An arginine on one of the target's helices lay at the centre of the binding site, where aromatic and acidic side chains of the starting antibody converged on it. The target was a carrier domain-containing protein from Inquilinus limosus, and the binder was an Fv with a heavy chain (HC) and a light chain (LC), each numbered sequentially. All structures and binding effects described here were computed, and none was measured.

Target sequence: MSMSTPTKEQIQATAGGLLANLLGVEAKDIDPHASLFGGGFNSILAVQLAAQLTETLGFDVRPDVVLRSDSLDGLSAALAAQA

Starting design: VH: EVQLQESGPSLVKPSQTLSLTCSVTGDSVTSDYWSWIRKFPGNKLEYMGYISPTGSTNYHPSLKSRISITRDTSKNQYYLQLNSVTTEDTATYYCASEGEYVWGAGTTVTVSS VL: DIVLTQSPATLSVTPGDSVSLSCRASQSINILLHWYQQKSHESPRLLIKYASKLESGIPSRFSGSGSGTDFTLSINSVETEDFGMYFCQQVLKDPLTFGGGTKLEIK

Backbone model:
Amino acid sequence: MSMSTPTKEQIQATAGGLLANLLGVEAKDIDPHASLFGGGFNSILAVQLAAQLTETLGFDVRPDVVLRSDSLDGLSAALAAQA
Amino acid sequence: EVQLQESGPSLVKPSQTLSLTCSVTGDSVTSDYWSWIRKFPGNKLEYMGYISPTGSTNYHPSLKSRISITRDTSKNQYYLQLNSVTTEDTATYYCASEGEYVWGAGTTVTVSS
Amino acid sequence: DIVLTQSPATLSVTPGDSVSLSCRASQSINILLHWYQQKSHESPRLLIKYASKLESGIPSRFSGSGSGTDFTLSINSVETEDFGMYFCQQVLKDPLTFGGGTKLEIK
């Protein structure tokens, strides 16, 4: 079974877990459709999230892509389309 | 390697619509953020907007009422449409890949009667 | 809009000189700044991304530093092919913006 191209759902699960860790919350508490920028998420965390996603997903995730995303769902859709 | 090439008219009359094409090779137009940037006489650069991998767009607020960026995935091209041009739109227009940081060669458009 | 102010507007040097070009942001942009070079009749070429990461294929005499609001592009021992325009670009938020440029020219 080849998993060389992650699905949007796989990306979202990965990104949700990393985001929850960075924010100090549980992954289940992340609403993927809620605004990404509000409760403590900022440009510093966006750079960190991009780096962690790059390492975990195995393709380049730029901070500017994270910064342009309104929600976890939007970020996951953008990354899936790039993959 | 990604390559981009702008094409379109070099002269447009005031009040007309400026339409430019960016032809992309070496990558899919759905695999990146693709932008239009223009350089005015006097070397001022303006980021006009982009089209995202999902097809969503974002435009400079000063252009939002008259700009459109679209794409054709079957031709691997994306487009700039700028309505109601004036002489102040005279510039060199570039298309660019955001992820590869590659710019096209640029096309100079003069808006004149 | 985030304003980027580049100084000096023009920098006249002799090949072999070492120089620094300044870019100052109107608000903090973290490390979200790129440096481009544009020579006459050419498209811009990326030199430095994210304030300090040298792009592949760019000579090591180029380096970038800074974070927040103050950024510097350094060229150690300028070569004749380095003359041209230099622009910084912020990539923190839309609309993305460029500095006004620094012209590096031969003395």

That arginine, target R68, formed salt bridges with HC E98 and LC D94, hydrogen bonded to HC Y47, and lay against HC Y33 and Y50. Nearby, HC D32 paired with target R62, while the LC covered target P63, D64 and L67. Each trial was built on, and compared with, the best design so far, called the parent.

## Trial 1: HC T54A

HC T54A scored far below the parent. In CDR-H2, the threonine had rested against target A77, and with alanine the complex could not be modelled reliably. Alanine lacks threonine's branching methyl and hydroxyl, so it may have been too short to reach this small helical residue.

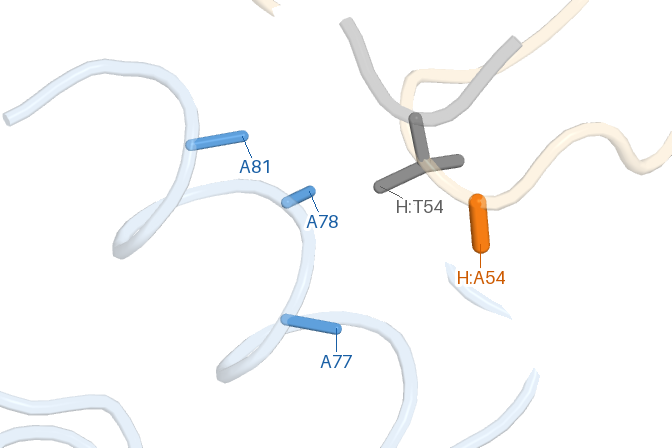
HC T54A is shown near target A77, A78 and A81, with the old side chain gray, the new one orange and target residues blue. These views use one predicted model apiece and draw its polar contacts as dashes; the text follows the consensus of the predictions, so the two can differ.

## Trial 2: HC E98K

Reversing a CDR-H3 charge with HC E98K was predicted to be very harmful. The glutamate had formed a salt bridge with target R68, and the variant had no dependable binding pose. Lysine probably replaced that attraction with repulsion.

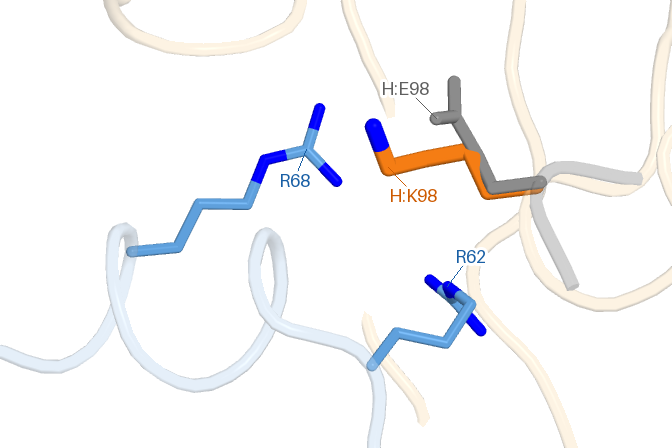
HC E98K is overlaid on the parent's pose beside target R62 and R68.

## Trial 3: HC T30H, HC Y50I and LC L32P

Together, HC T30H, HC Y50I and LC L32P scored far below the parent. HC T30 had only grazed target A81, but HC Y50 had lain against target R68 and LC L32 against target P63. No reliable complex emerged. Losing the aromatic ring or constraining CDR-L1 with proline could each have contributed, but the effects were not separable.

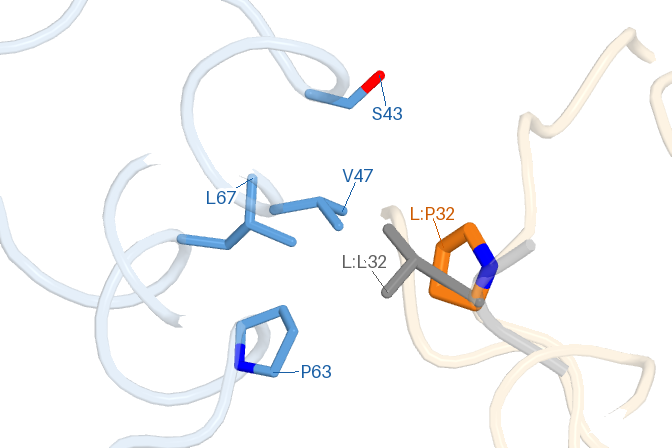
LC L32P is overlaid on the parent's pose near target V47, P63 and L67.

## Trial 4: LC D94G

A large drop below the parent followed LC D94G. This CDR-L3 aspartate had supplied the other salt bridge to target R68, and with glycine the binder's placement became uncertain. Glycine removes the charge and adds backbone freedom. Alongside trial 2, this suggested that both acids helped to hold the arginine in the starting design.

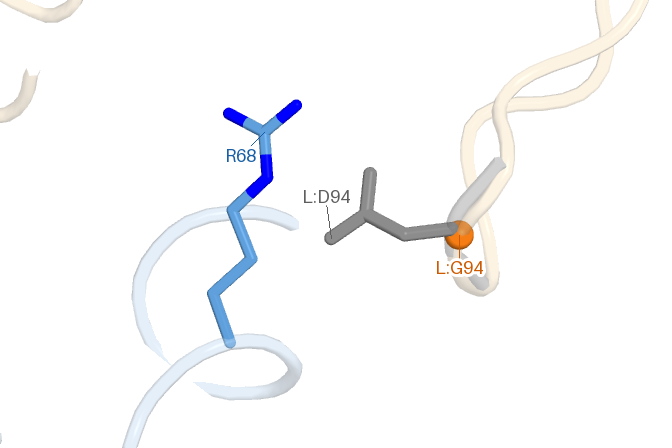
LC D94G is overlaid on the parent's pose next to target R68.

## Trial 5: HC Y33F

HC Y33F was predicted to be strongly harmful. The CDR-H1 tyrosine had packed against target V65 and R68, whereas the variant could not be placed with confidence. Phenylalanine keeps the ring and lacks only the hydroxyl, which implied a role for that group. The packing contacts did not reveal what the role was.

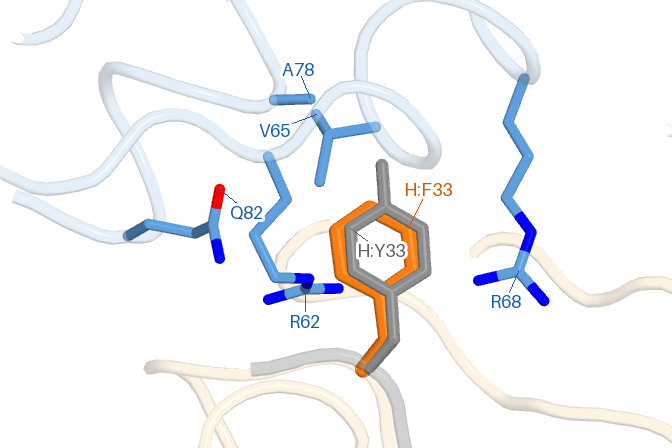
HC Y33F is overlaid on the parent's pose among target R62, V65 and R68.

## Trial 6: HC Y33F, HC P53D and LC D94R

The combination of HC Y33F, HC P53D and LC D94R scored far below the parent and gave no trustworthy pose. HC Y33F had already been damaging alone, and LC D94R put a positive charge where an acid had paired with target R68. The effect of replacing HC P53, which had rested on target Q82, could not be distinguished.

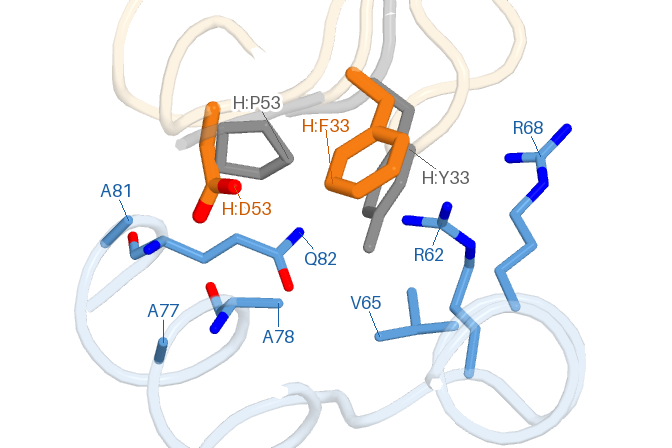
HC Y33F and P53D are overlaid on the parent's pose near target V65, R68 and Q82.

## Trial 7: HC S56K, HC Y101L and LC L96Y

HC S56K, HC Y101L and LC L96Y jointly scored above the parent, and this design became the new parent. HC S56 had made no lasting contact, but lysine reached target D70, a loop residue, to form a salt bridge. LC L96 had only brushed target R68, whereas tyrosine both packed against it and hydrogen bonded to it. HC Y101L gave up a marginal contact with target R62. Either new interaction could have explained the gain.

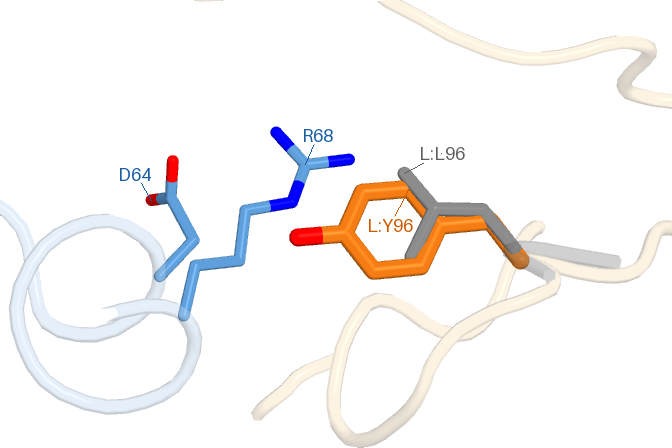
LC L96Y is shown with target D64 and R68.

## Trial 8: LC L92I

LC L92I was predicted to be helpful and was carried forward. In CDR-L3, leucine had contacted target L67, and isoleucine kept that contact while also reaching target S43. The two side chains have the same size and similar hydrophobicity, so the gain probably came from branching closer to the backbone, which may have fitted this surface better.

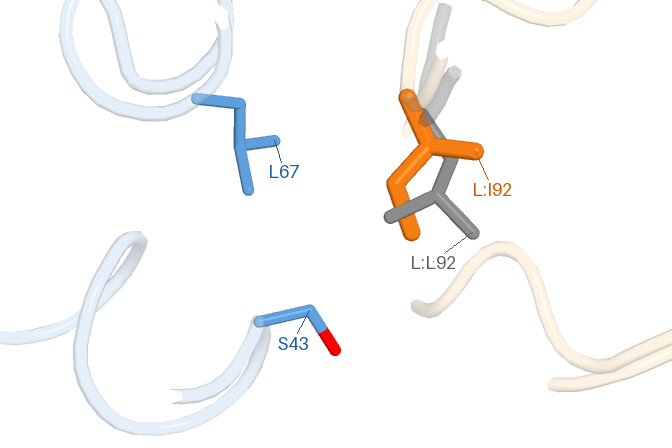
LC L92I is shown with target S43 and L67.

## Trial 9: LC N30L

With LC N30L, the design scored far below the parent. The CDR-L1 asparagine had lightly touched target S43, I44 and V47, and leucine packed more fully against S43 and I44. These contacts did not explain the loss. Asparagine's polar amide may have supported the loop's shape in a way that leucine could not.

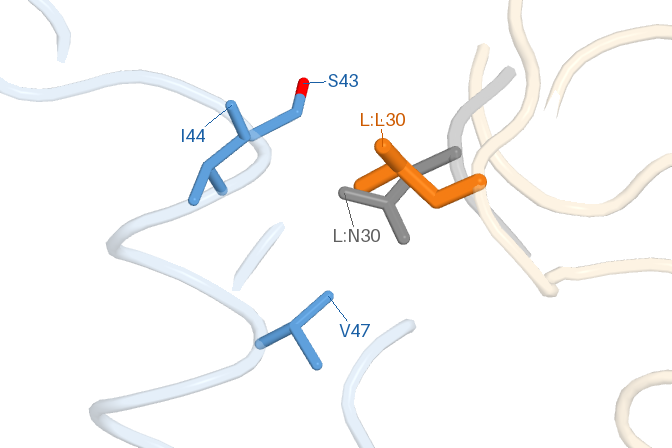
LC N30L is shown beside target S43, I44 and V47.

## Trial 10: HC K56S, HC L101Y and LC Y96R

Two reversions, HC K56S and HC L101Y, combined with LC Y96R were predicted to be harmless, scoring about level with the parent, which was retained. The salt bridge to target D70 disappeared, and the faint contact with target R62 returned. LC R96 lost the tyrosine's interactions with target R68 and sat near the like charges of R62 and R68, but it formed a salt bridge with target D64. LC Y50 also gained packing against D64, so gains and losses may have cancelled.

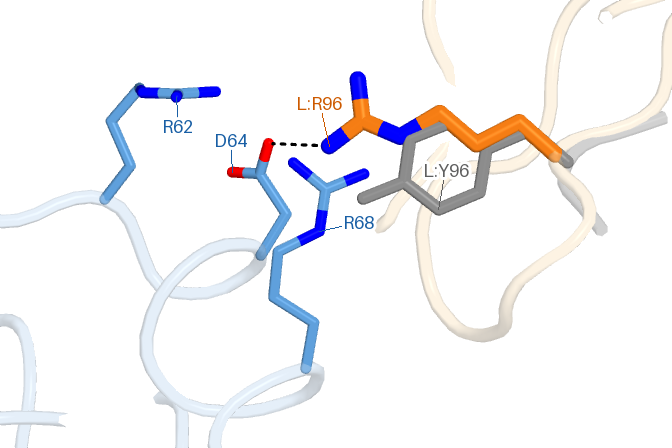
LC Y96R is shown among target R62, D64 and R68.

## Trial 11: HC S31Y, LC V91R and LC D94Y

HC S31Y, LC V91R and LC D94Y were together predicted to be very harmful, and the binding pose was left unresolved. HC S31 had skimmed target A81 and Q82, and LC V91 had skimmed target D64 and L67, so larger residues might have crowded both spots. Losing the salt bridge from LC D94 to target R68 was also a plausible cause, given trial 4.

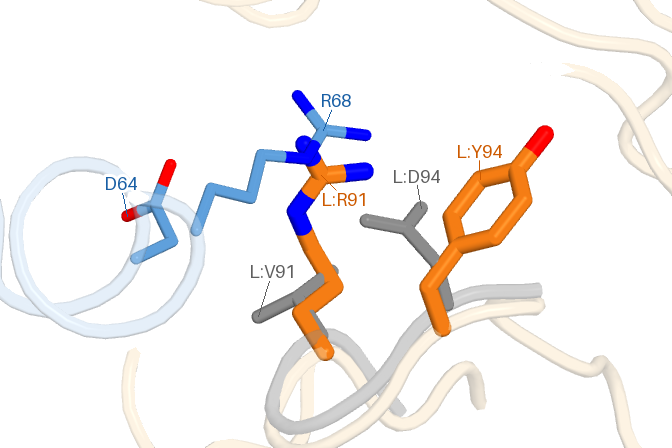
LC V91R and D94Y are overlaid on the parent's pose near target D64 and R68.

## Trial 12: HC P53S, LC Y50Q and LC D94S

A design carrying HC P53S, LC Y50Q and LC D94S scored far below the parent, with no reliable model of the complex. In CDR-L2, LC Y50 had covered target P63 and hydrogen bonded to target D64. Glutamine can form hydrogen bonds but offers no ring to stack on a proline. The two serines replaced residues that had contacted target Q82 and R68, so no single mutation could be held responsible.

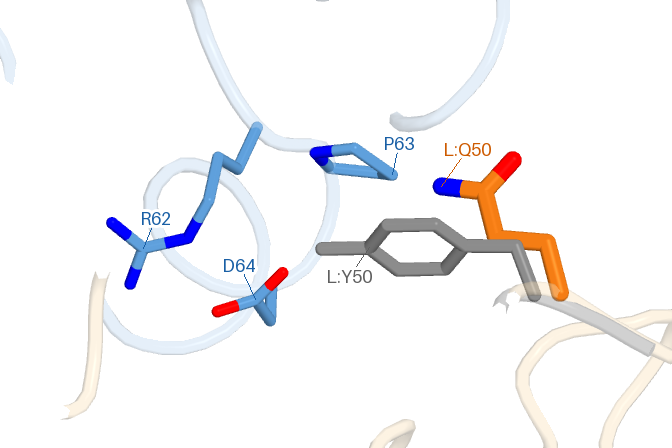
LC Y50Q is overlaid on the parent's pose beside target R62, P63 and D64.

## Trial 13: LC N30E

LC N30E was predicted to be highly harmful. The binder shifted on the target, and glutamate made no persistent contact where asparagine had grazed target S43, I44 and V47. A charge may be poorly suited to this largely nonpolar patch. Since leucine had also scored poorly, however, the preference seemed to be for asparagine itself.

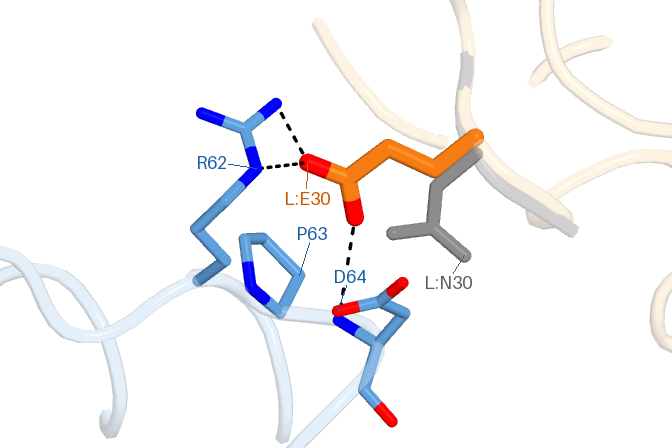
LC N30E is shown with target R62, P63 and D64, with the parent overlaid on the variant's pose.

## Trial 14: HC Y33F, HC Y50P and LC Y96L

Replacing three tyrosines through HC Y33F, HC Y50P and LC Y96L left the design far below the parent. All three had lain against target R68, with LC Y96 also hydrogen bonding to it, and the variant had no well-defined pose. Dismantling this aromatic enclosure was a likely cause, although HC Y33F alone could have sufficed.

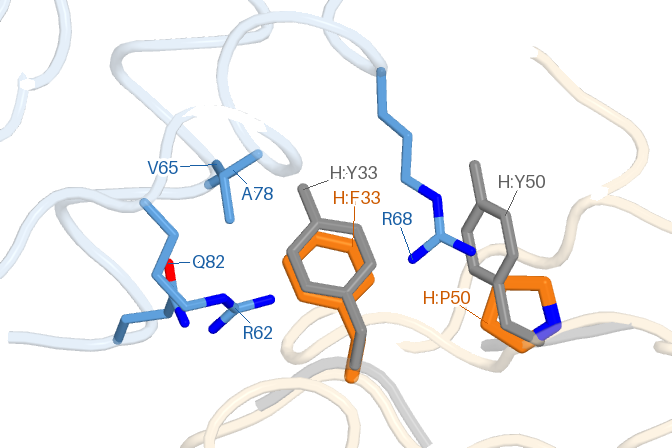
HC Y33F and Y50P are overlaid on the parent's pose around target V65 and R68.

## Trial 15: LC N30S, LC D94L and LC Y96L

LC N30S, D94L and Y96L scored far below the parent as a set, and the complex could not be predicted with confidence. The leucines could supply neither the salt bridge nor the hydrogen bond that their predecessors had made with target R68. Whether serine could stand in for asparagine beside target S43, I44 and V47 remained unknown.

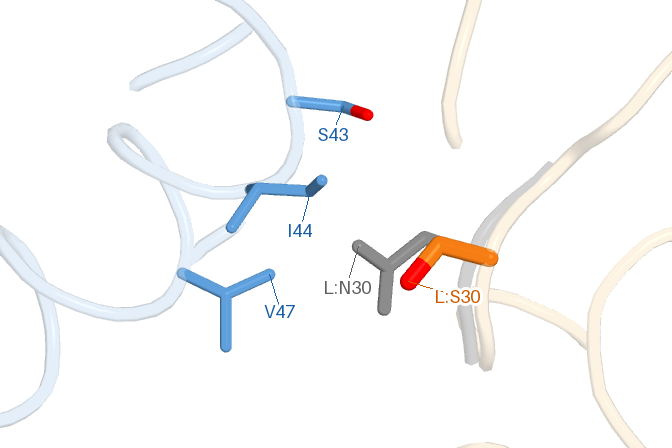
LC N30S is overlaid on the parent's pose near target S43, I44 and V47.

## Trial 16: HC Y50L, HC P53A and LC D94P

The predicted effect of HC Y50L, HC P53A and LC D94P was very harmful, and no credible pose was found. Target R68 was deprived of both an aromatic neighbour and an acidic partner, while alanine replaced the rigid proline next to target Q82. The shared loss of LC D94 with trial 4 offered one explanation, without excluding the others.

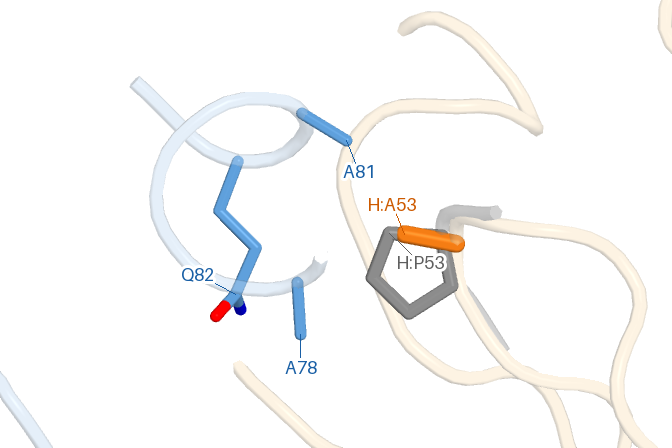
HC P53A is overlaid on the parent's pose beside target A78, A81 and Q82.

## Trial 17: HC Y33W

HC Y33W scored far below the parent. Tryptophan kept the tyrosine's contact with target V65 but exchanged target R68 for A78, and HC P53 lost its contact with target Q82. The larger ring probably disturbed the local fit. With phenylalanine also disfavored, this position appeared to need both the size and the hydroxyl of tyrosine.

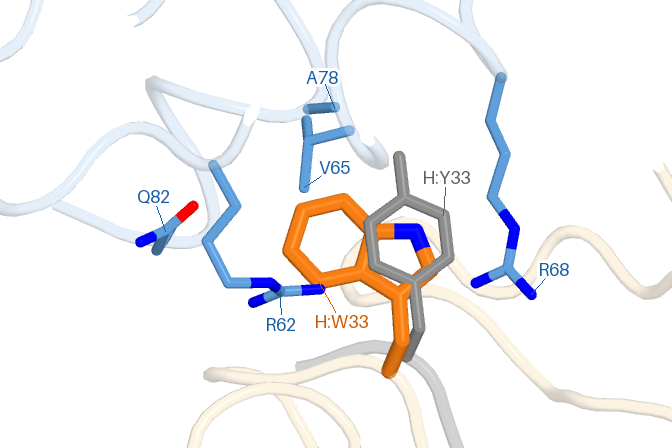
HC Y33W is shown among target V65, R68, A78 and Q82.

## Trial 18: HC E100K, HC L101Y and LC V91I

HC E100K, HC L101Y and LC V91I were together predicted to be helpful and were kept. LC V91 had only skimmed target D64 and L67, whereas isoleucine, one carbon larger, packed against D64. HC Y101 regained its slight contact with target R62, and neither residue at HC position 100 made a lasting contact. Better filling at LC position 91 was a plausible explanation, but it was not tested alone.

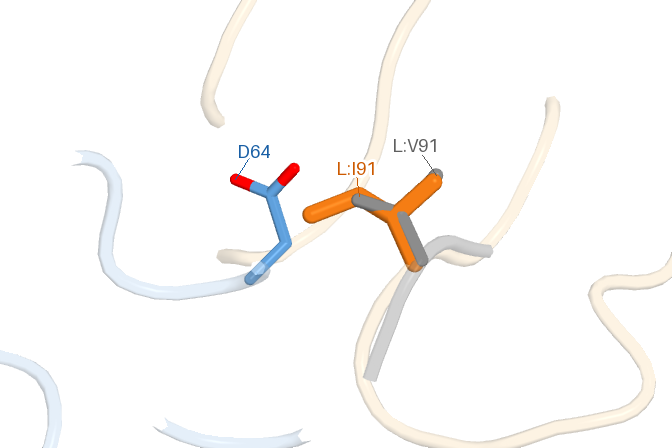
LC V91I is shown next to target D64.

## Overall best design

The design from trial 18 was the best overall, scoring far above the start with a confidently predicted interface. It differed from the start by HC S56K and E100K and by LC V91I, L92I and L96Y.

Final design: VH: EVQLQESGPSLVKPSQTLSLTCSVTGDSVTSDYWSWIRKFPGNKLEYMGYISPTGKTNYHPSLKSRISITRDTSKNQYYLQLNSVTTEDTATYYCASEGKYVWGAGTTVTVSS VL: DIVLTQSPATLSVTPGDSVSLSCRASQSINILLHWYQQKSHESPRLLIKYASKLESGIPSRFSGSGSGTDFTLSINSVETEDFGMYFCQQIIKDPYTFGGGTKLEIK

In this model, LC I92 contacted target S43, while LC L32 covered both target P63 and L67. The starting salt bridges from HC D32 and E98 were no longer among the main contacts.

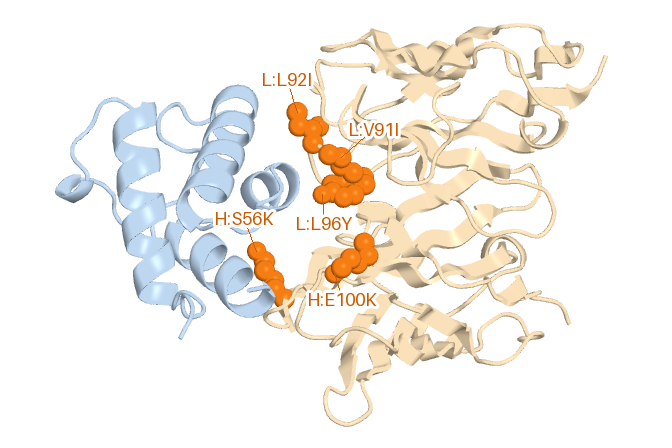
The final complex is shown with the target pale blue, the binder pale orange and the side chains that differ from the start as orange spheres.

## What the target favored

The predictions favored enclosing target R68 with tyrosines, at HC positions 33, 47 and 50 and LC position 96, and pairing it with LC D94. Single mutations argued for keeping HC Y33, LC D94 and, at least in the starting design, HC E98. LC position 96 appeared more flexible, since an arginine pairing with target D64 was tolerated in one combination.

Around this centre, the best model used LC Y50 against target P63 and D64, LC L32 against P63 and L67, and HC P53 and T54 against Q82 and A77. Isoleucine was favored at LC position 92. LC I91 and the salt bridge from HC K56 to target D70 were supported only in combination with other mutations.

The predictions disfavored removing or reversing the acids near target R68, exchanging HC Y33 for phenylalanine or tryptophan, shortening HC T54 to alanine, and replacing LC N30 with leucine or glutamate. They rewarded keeping the original partners of the arginine while adding contacts and refining the nonpolar fit around them.